The starting design is an antibody Fv that sits against a loop and the neighbouring helices of a bacterial acyl-CoA-binding protein.

Target: MSDDVKARFEQAMERSKSLPKQPPAVLLDLYGLFKQATAGDAAGKRPGAFDIRGRAKYDAWAARKGTSASDAMGAYVAYVEKLAGN

Starting design: VH: QVQLQQSGPRLVRPSQTLSLTCAISGDTNKDVISTDSWIRQSPSRGLEWLGRTSPLKPGSDDYAVSVKSRITVNPDTSRNQFTLQLNSVTPEDTALYYCARLTADLESDDELSLYWGQGTLVTVSS VL: QSALTQPASVSGSPGQSITISCTGTSSDIGAYNYVSWYQQHPDKAPKVLLYEVNKRPSGVSSRFSGSKSGNTASLTISGLQAEDQADYHCSSETDNHEDVFGGGTKLTVL

Predicted complex (target, then binder):
């Protein structure tokens, strides 16, 4: 994985903290890309149906299965840049 | 006050499609996540969970194996409602059908809210 | 036939404690802590009493408690009251992400 993609990803994570409030769908998409980039394919037990918050996060992560760390980082950067208005 | 209002036919003929609608009123908070479910109840089999869907993640649907080939649960967020479609019904699908919605705020530790419809008795008969 | 086994009926007197069992398999109750309990009065929709074995939603009395050991979950109702007379259903999530229910238990308060 190139250091350039990883550096941009780390910068984007920091920029995401200063974004205005985002809808739940956007937050789940960012979370899924972040987890795929940092932890790989979804692992562990899928949270139960009454843990609706935890299950939504797990499913957003699992939706990225098979995406490389580099591609997930690139997609995360692009998403944050779009939300920040370029 | 959140209310779930069910609608749909009370009699369906064998081999047809059973379609039920669950409309939610009094829920104006757009910052919650939800899971929408259908459950049915009959004297012979008791409570049976049929499936669930999430308006934010429609591809994350779960369905009971016993009906998976015949069922769809569809969100309709524009009307704040969701539907059940059960294809190729038989008399064994006769039951009292309930819809339910579970909600939570994604970012806070706020407590879960679970709401039920009052049920729709559906008879499958010729 | 129900996927989870509950006694058909149980009874107790006001002020007593009772326990309702719910027995499944290693693929449901034994695999996960995703056990729920529902109370259902005649002609009413079920109401969730407990989820994730022992968690109570807001508005549910602390007289309702839950536990599990191996493949068996238990609902305990302490300080029985007349309004506790109802049907009680257990449920669990399975390895296949299905919810399965017990056959229900009719509680009579004598």
């Amino acid at each position: 994985m190139s250091d350039d993609v990883k550096a941009r990803f780390e910068q984007a994570m920091e920029r995401s903290k200063s974004l205005p409030k985002q809808p739940p769908a956007v937050l789940l998409d960012l979370y899924g890309l972040f987890k795929q980039a940092t932890a790989g394919d979804a692992a562990g037990k899928r949270p139960g149906a009454f843990d609706i918050r935890g299950r939504a996060k797990y499913d957003a992560w699992a939706a990225r299965k098979g995406t490389s760390a580099s591609d997930a980082m690139g997609a995360y950067v692009a998403y944050v840049e779009k939300l920040a208005g370029n | 006050q959140v209310q779930l209002q069910q609608s749909g036919p009370r009699l369906v003929r064998p081999s047809q499609t059973l379609s039920l609608t669950c409309a939610i009123s009094g829920d104006t908070n757009k910052d919650v996540i939800s899971t929408d479910s259908w459950i049915r109840q009959s004297p012979s089999r008791g409570l049976e969970w049929l499936g669930r869907t999430s308006p934010l993640k429609p591809g994350s649907d779960d369905y009971a194996v016993s009906v998976k080939s015949r069922i769809t649960v569809n969100p309709d967020t524009s009307r704040n409602q969701f539907t059940l479609q059960l294809n190729s019904v038989t008399p064994e699908d006769t039951a009292l059908y309930y819809c339910a919605r579970l909600t939570a705020d994604l970012e806070s530790d706020d407590e879960l809210s679970l709401y039920w419809g009052q049920g729709t008795l559906v008879t499958v008969s010729s | 036939q129900s996927a989870l086994t509950q006694p058909a009926s149980v009874s107790g007197s006001p002020g007593q404690s009772i326990t309702i069992s719910c027995t499944g398999t290693s693929s449901d109750i034994g695999a996960y802590n995703y056990v729920s309990w529902y109370q259902q009065h005649p002609d009413k929709a079920p109401k969730v009493l407990l989820y994730e074995v022992n968690k109570r939603p807001s508005g549910v009395s602390s007289r309702f408690s839950g536990s599990k050991s191996g493949n068996t979950a238990s609902l305990t109702i302490s300080g029985l009251q007349a309004e506790d007379q109802a049907d009680y259903h257990c449920s669990s999530e399975t390895d296949n992400h299905e919810d399965v229910f017990g056959g229900g238990t009719k509680l009579t308060v004598l």

All structures and binding outcomes here are computed, not measured. Binder residues carry H: (heavy chain) or L: (light chain), and target residues have no prefix. Numbering runs sequentially along each chain.

Target F50 lies among H:L102, H:L112, L:V48 and L:Y51, while I52 meets H:I33 and H:L102. CDR-H3 lays H:L106 against P24, L27 and L28 and offers backbone hydrogen bonds to R53. Salt bridges join H:D31 to K21, H:D62 to R46 and R55, and L:E93 to R55. Each mutation is made on the best design so far and compared with it, and only improvements are carried forward.

## Trial 1

Q: Does the variant with D to A at position H:110 hold the target more tightly?

A: Seemingly not; its predicted grip stays similar. This CDR-H3 aspartate only grazes R53, and alanine makes no lasting contact. R53 loses its hydrogen bonds to the backbone of H:D105 and H:S108 but gains a salt bridge with H:D109, which may compensate.

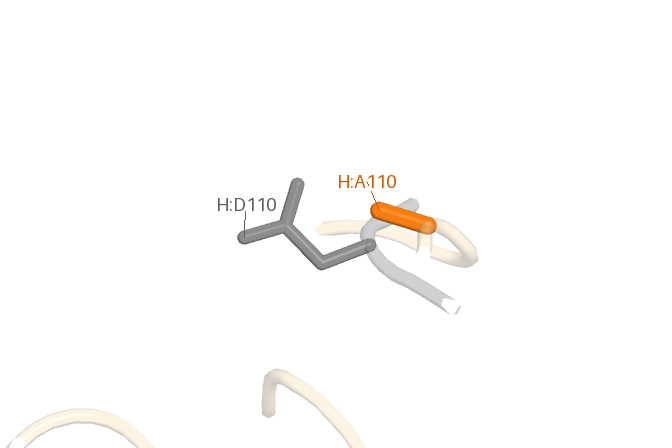
D to A at position H:110, with the old side chain gray and the new one orange; target residues, blue in other close-ups, are too distant to appear. Each close-up shows one of several predicted models, with close polar atoms joined by dashes; the discussion ignores those that don't recur across predictions.

## Trial 2

Q: Could you tell me whether E to D at position L:93 loses or gains affinity?

A: Neither is predicted. The shorter acid in CDR-L3 keeps both the salt bridge with R55 and the hydrogen bond to the A49 backbone, and it also touches G48. Either length appears to serve.

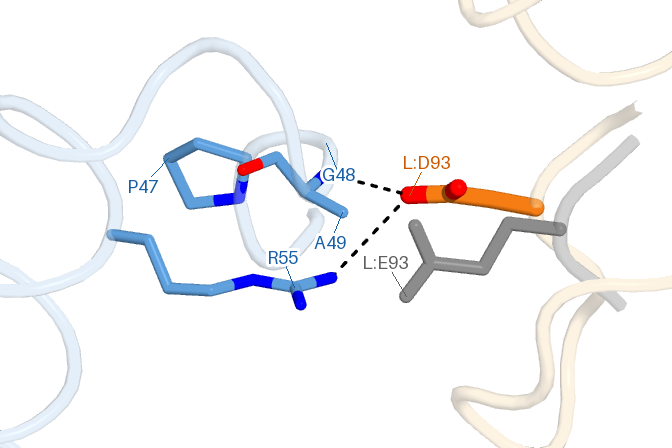
E to D at position L:93, with target P47, G48, A49 and R55.

## Trial 3

Q: What happens to binding when the binder carries Y to F at position L:51?

A: Binding is expected to stay level. Both rings rest against F50 from this framework position, suggesting that the tyrosine hydroxyl adds little.

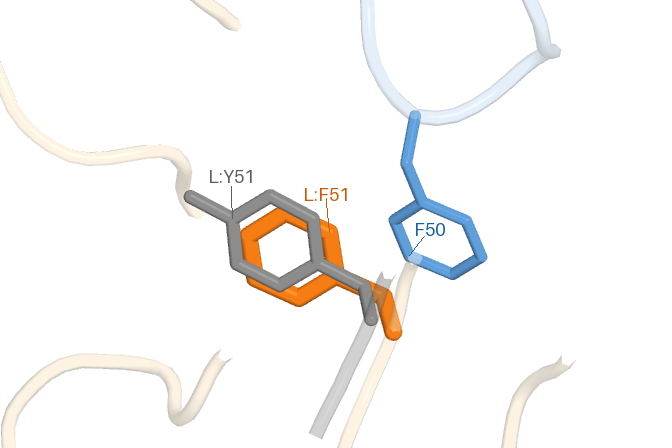
Y to F at position L:51, with target F50.

## Trial 4

Q: Does I to V at position H:33 tighten the hold on the target?

A: Apparently not; the modelled hold is much the same. Valine, one carbon smaller, keeps this CDR-H1 position against I52 but no longer reaches P24. Elsewhere, H:S60 comes to touch D59.

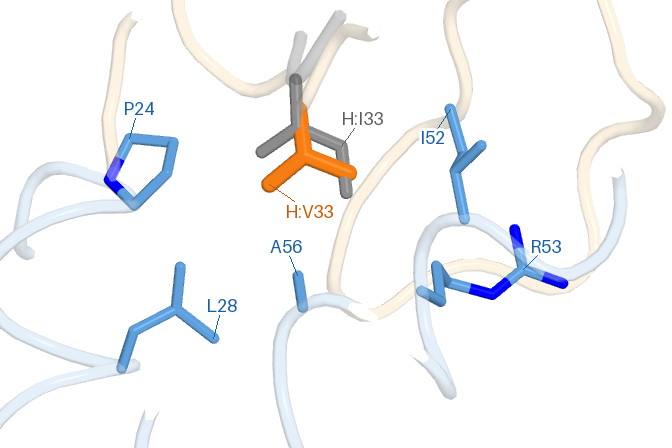
I to V at position H:33, with target P24, L28, I52, R53 and A56.

## Trial 5

Q: Is affinity lost or gained with T to Y at position H:35?

A: Predicted affinity is gained, and the mutation is carried forward. Threonine in CDR-H1 hardly reaches I52. Tyrosine lies against I52, R55 and A56, and hydrogen-bonds to D59 and the A56 backbone. Nearby, H:I33 picks up L28, and H:L56 meets L28 and A60. The larger side chain probably fills space along the target helix that threonine leaves empty.

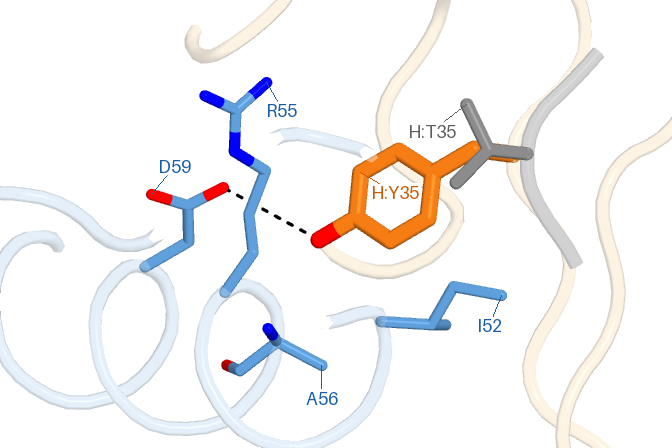
T to Y at position H:35, with target I52, R55, A56 and D59.

## Trial 6

Q: How does binding respond to L to H at position H:56?

A: Computed binding stays level. Leucine in CDR-H2 touches L28 and A60, whereas the more polar histidine only brushes A25, and H:I33 also leaves L28. The contacts do not explain why these losses are tolerated.

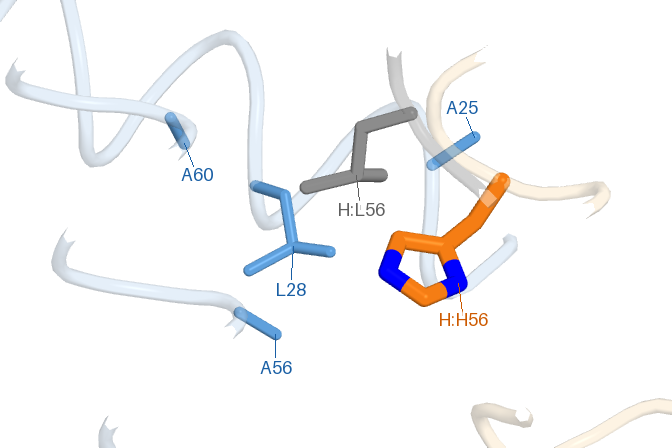
L to H at position H:56, with target A25, L28, A56 and A60.

## Trial 7

Q: Does the variant with A to R at position H:104 grip more tightly?

A: Seemingly not; its predicted grip loosens. Arginine keeps the CDR-H3 alanine's contact with I52 but also presses against R53, bringing two positive charges together. Repulsion is a plausible cause. The hydrogen bond from H:Y35 to D59 also disappears, as do the contacts of H:I33 with L28 and H:L106 with L27.

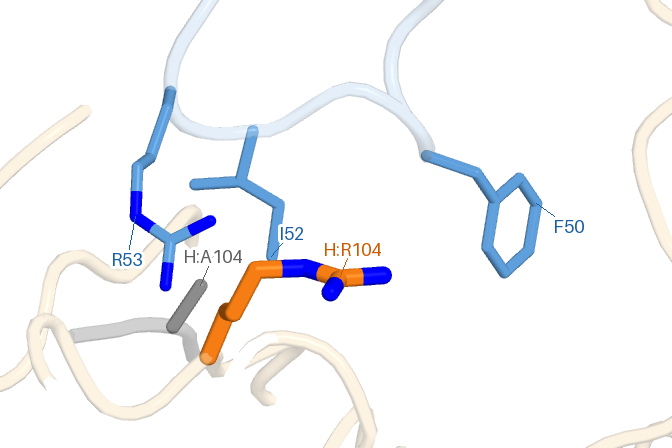
A to R at position H:104, with target F50, I52 and R53.

## Trial 8

Q: Would you say that R to F at position H:52 loses or gains affinity?

A: It loses affinity in the prediction. This CDR-H2 arginine sits near the like charge of R55, so a neutral ring touching A49 might look helpful. However, H:Y35 loses its hydrogen bond to the A56 backbone, H:D109 its salt bridge with R53, and H:I33 its contact with L28. These losses may outweigh the new CDR-H3 contacts with L27, R53 and K57.

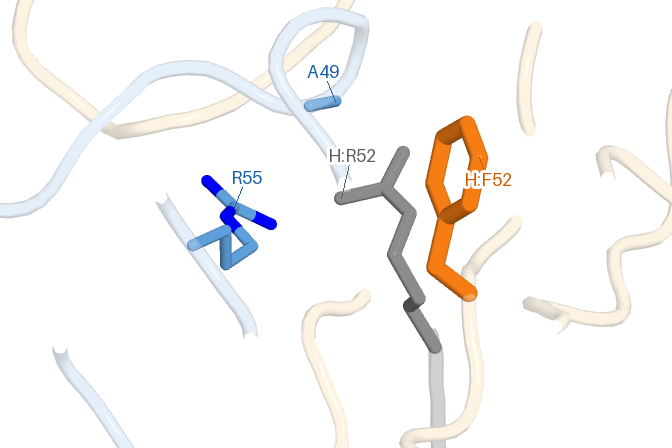
R to F at position H:52, with target A49 and R55.

## Trial 9

Q: What happens to binding with Y to E at position H:35?

A: Binding is predicted to deteriorate. Glutamate still touches I52 but gives up tyrosine's hydrogen bonds and its packing against R55 and A56. H:L56 also parts from L28 and A60, although H:K57 gains a salt bridge with D59. A smaller, charged side chain seems a poor cover for this stretch of helix.

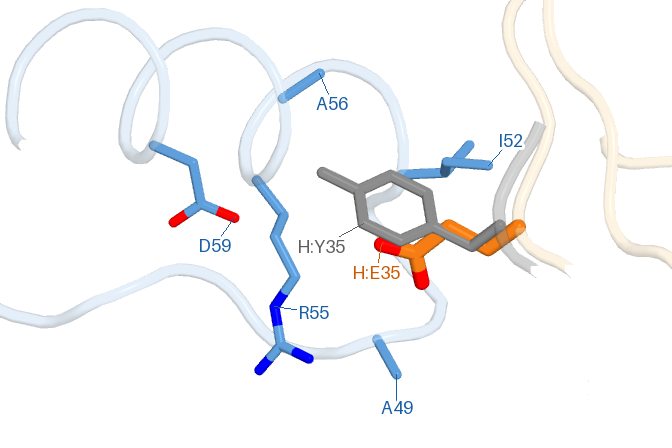
Y to E at position H:35, with target A49, I52, R55, A56 and D59.

## Trial 10

Q: Does E to F at position L:52 give a firmer hold?

A: Seemingly not; the computed hold stays similar. In the best design so far, this CDR-L2 glutamate only skims F50 and D51, while phenylalanine rests against both. That gain may be offset as H:I33 and H:L56 leave L28 and H:Y35 loses its hydrogen bond to D59.

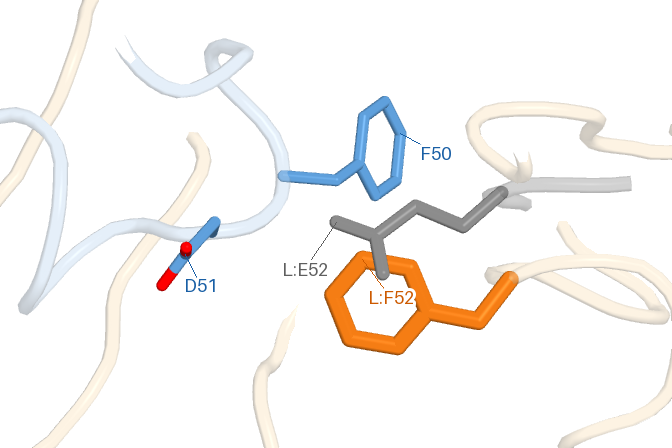
E to F at position L:52, with target F50 and D51.

## Trial 11

Q: Does the binder lose or gain affinity with L to P at position H:112?

A: It gains predicted affinity, and the proline is kept alongside H:Y35. Like leucine, it touches F50 and I52. The changes lie around it: H:L102 now meets A49, and L:E93 settles against G48 and A49, though R53 loses its bonds with H:S108 and H:D109. Proline restricts the backbone and may hold CDR-H3 in a shape that suits the target loop.

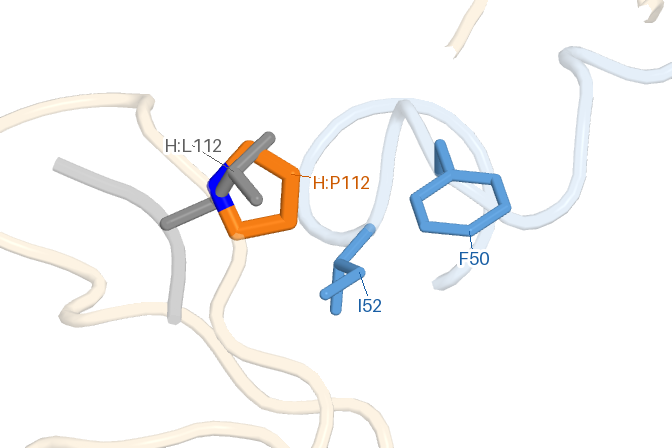
L to P at position H:112, with target F50 and I52.

## Trial 12

Q: What becomes of binding with K to L at position H:57?

A: Binding is expected to improve, and this mutation joins H:Y35 and H:P112. The CDR-H2 lysine makes only a glancing contact with A63, whereas leucine nestles against L28, A56, D59 and A60. Its neighbour H:L56 trades D59 and A60 for P24. A branched hydrocarbon probably suits this largely nonpolar patch better than a flexible, charged chain.

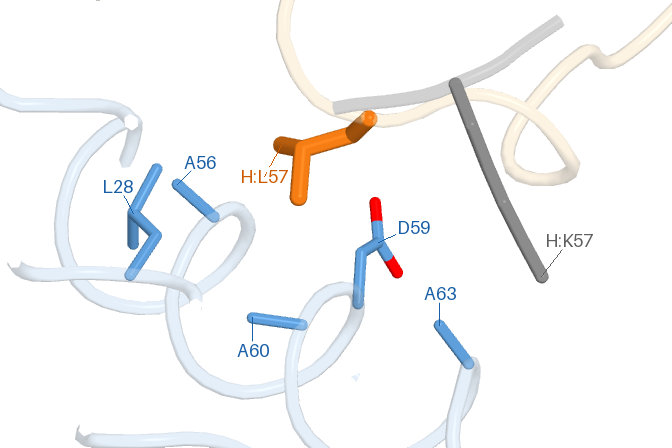
K to L at position H:57, with target L28, A56, D59, A60 and A63.

## Trial 13

Q: Does the variant with T to W at position H:103 hold on more tightly?

A: Apparently not; its modelled grip stays similar. Both residues only graze I52 from CDR-H3. Tryptophan's extra bulk finds no new target surface to cover.

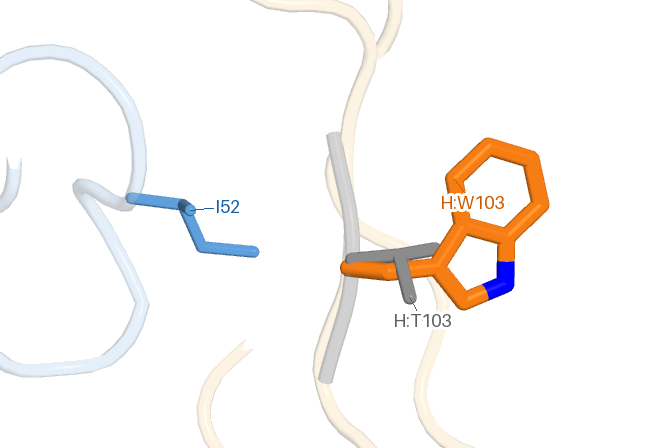
T to W at position H:103, with target I52.

## Trial 14

Q: Could you say whether S to D at position H:108 loses or gains affinity?

A: Neither, by the prediction. Serine's backbone hydrogen-bonds to R53, while aspartate scarcely touches it and forms no salt bridge despite the opposite charge. R53 also loses the backbones of H:D105 and H:D110 but finds that of H:L106, suggesting that CDR-H3 can hold it in several ways.

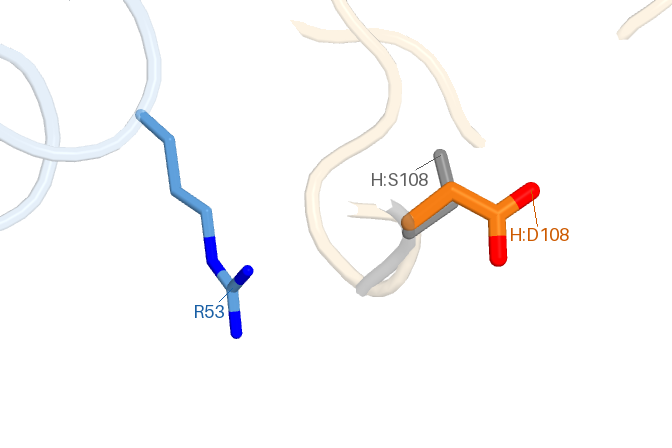
S to D at position H:108, with target R53.

## Trial 15

Q: What happens to binding when the binder carries Y to L at position H:35?

A: Predicted binding stays level, so tyrosine remains. Leucine gives up the hydrogen bonds and the contacts with R55 and A56, resting on A49 and I52, while H:D62 gains a salt bridge with R55. Since threonine and glutamate both trail tyrosine in earlier designs, nonpolar bulk may matter more here than hydrogen bonding, at least with H:L57 and H:P112 present.

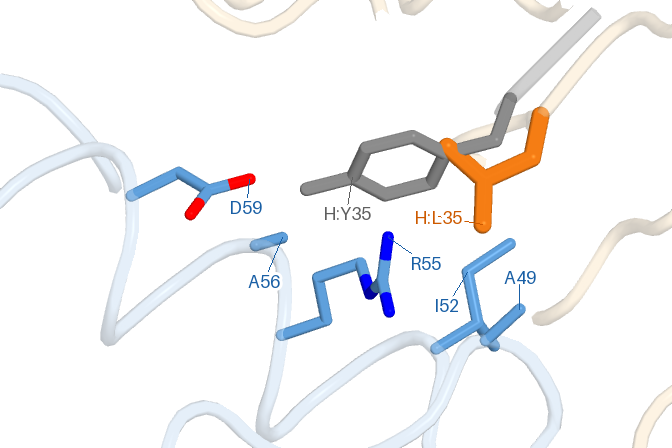
Y to L at position H:35, with target A49, I52, R55, A56 and D59.

## Trial 16

Q: Does D to R at position H:105 strengthen the grip?

A: Seemingly not; the predicted grip is about the same. Both residues hydrogen-bond to R53 through the CDR-H3 backbone. That bond needs no particular side chain, which may be why arginine is tolerated here but not at H:104.

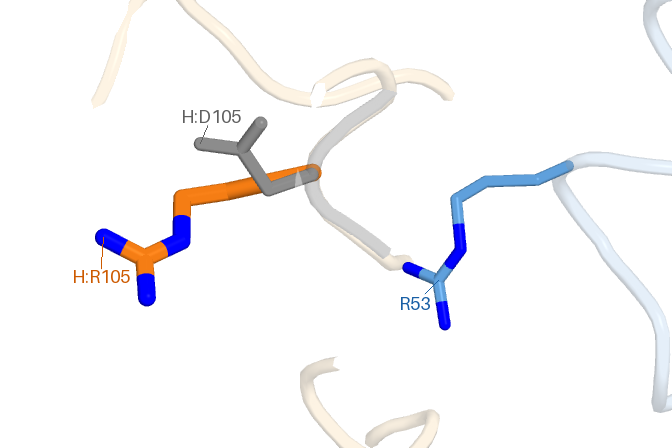
D to R at position H:105, with target R53.

## Trial 17

Q: Is affinity lost or gained with T to L at position H:103?

A: Neither gain nor loss is computed. Leucine, like threonine and tryptophan, hardly reaches I52, so this side chain seems peripheral. Nearby, R53 again exchanges backbone partners within CDR-H3.

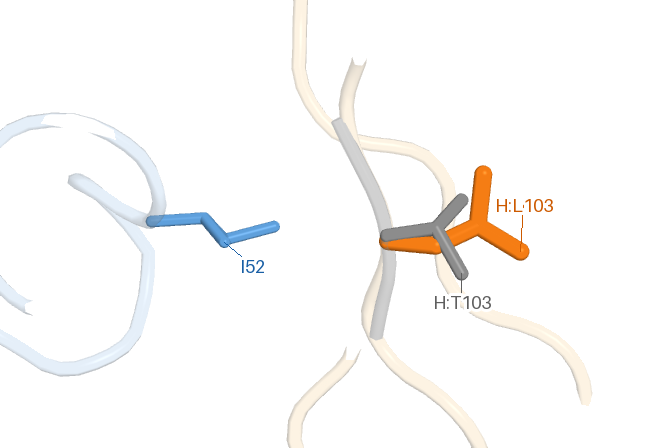
T to L at position H:103, with target I52.

## Trial 18

Q: How does binding fare with L to M at position H:102?

A: Binding is expected to stay level. Methionine covers A49, F50 and I52 just as the CDR-H3 leucine does, although H:P112 slips off I52. A hydrophobic side chain of similar size appears sufficient.

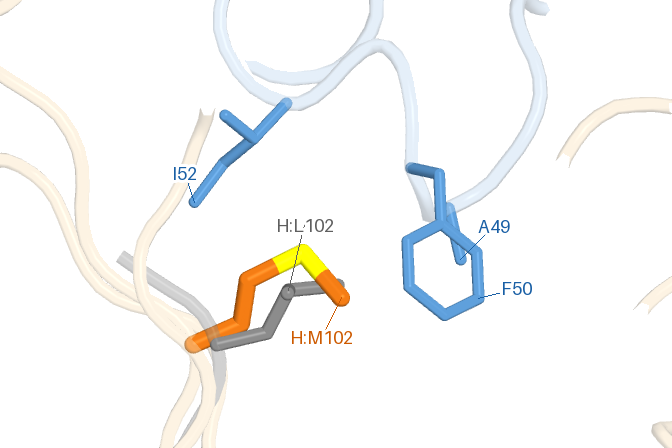
L to M at position H:102, with target A49, F50 and I52.

## The final design

The best design overall carries T to Y at position H:35, L to P at position H:112 and K to L at position H:57. It is predicted to bind far better than the start, and its interface is modelled with confidence.

Final design: VH: QVQLQQSGPRLVRPSQTLSLTCAISGDTNKDVISYDSWIRQSPSRGLEWLGRTSPLLPGSDDYAVSVKSRITVNPDTSRNQFTLQLNSVTPEDTALYYCARLTADLESDDEPSLYWGQGTLVTVSS VL: QSALTQPASVSGSPGQSITISCTGTSSDIGAYNYVSWYQQHPDKAPKVLLYEVNKRPSGVSSRFSGSKSGNTASLTISGLQAEDQADYHCSSETDNHEDVFGGGTKLTVL

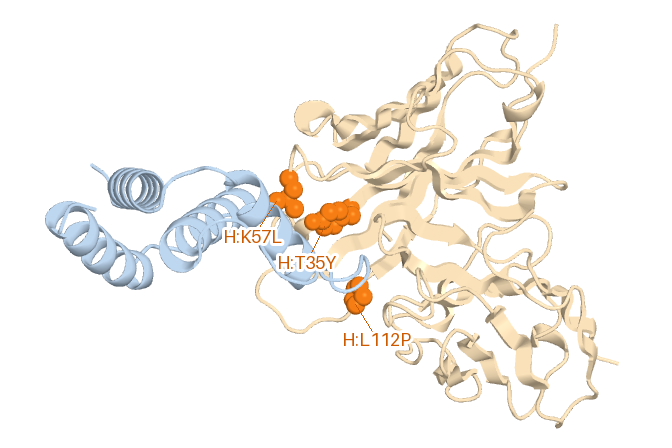
The whole final complex, with the target pale blue, the binder pale orange and the side chains that differ from the start as orange spheres.

## What this target wants

The predictions favor nonpolar cover for two neighbouring surfaces. Around F50 and I52, that means leucine or methionine at H:102, either aromatic ring tried at L:51, and proline over leucine at H:112. Along the helices, it means tyrosine or leucine at H:35 beside I52, and leucine at H:57 against L28, A56 and A60. H:L106 extends the cover to P24 and L27, though no trial varies it.

Polar contacts surround this core. Either acid at L:93 pairs with R55, L:Y34 hydrogen-bonds to the target loop's backbone, and H:D31 and H:D62 meet K21 and R46. R53 is held mainly by the CDR-H3 backbone, and the side-chain changes tried at H:105, H:108 and H:110 make little predicted difference.

The predictions disfavor arginine at H:104 beside R53, glutamate or the small threonine at H:35, and lysine at H:57. They also disfavor phenylalanine at H:52, even though it removes a positive charge from beside R55.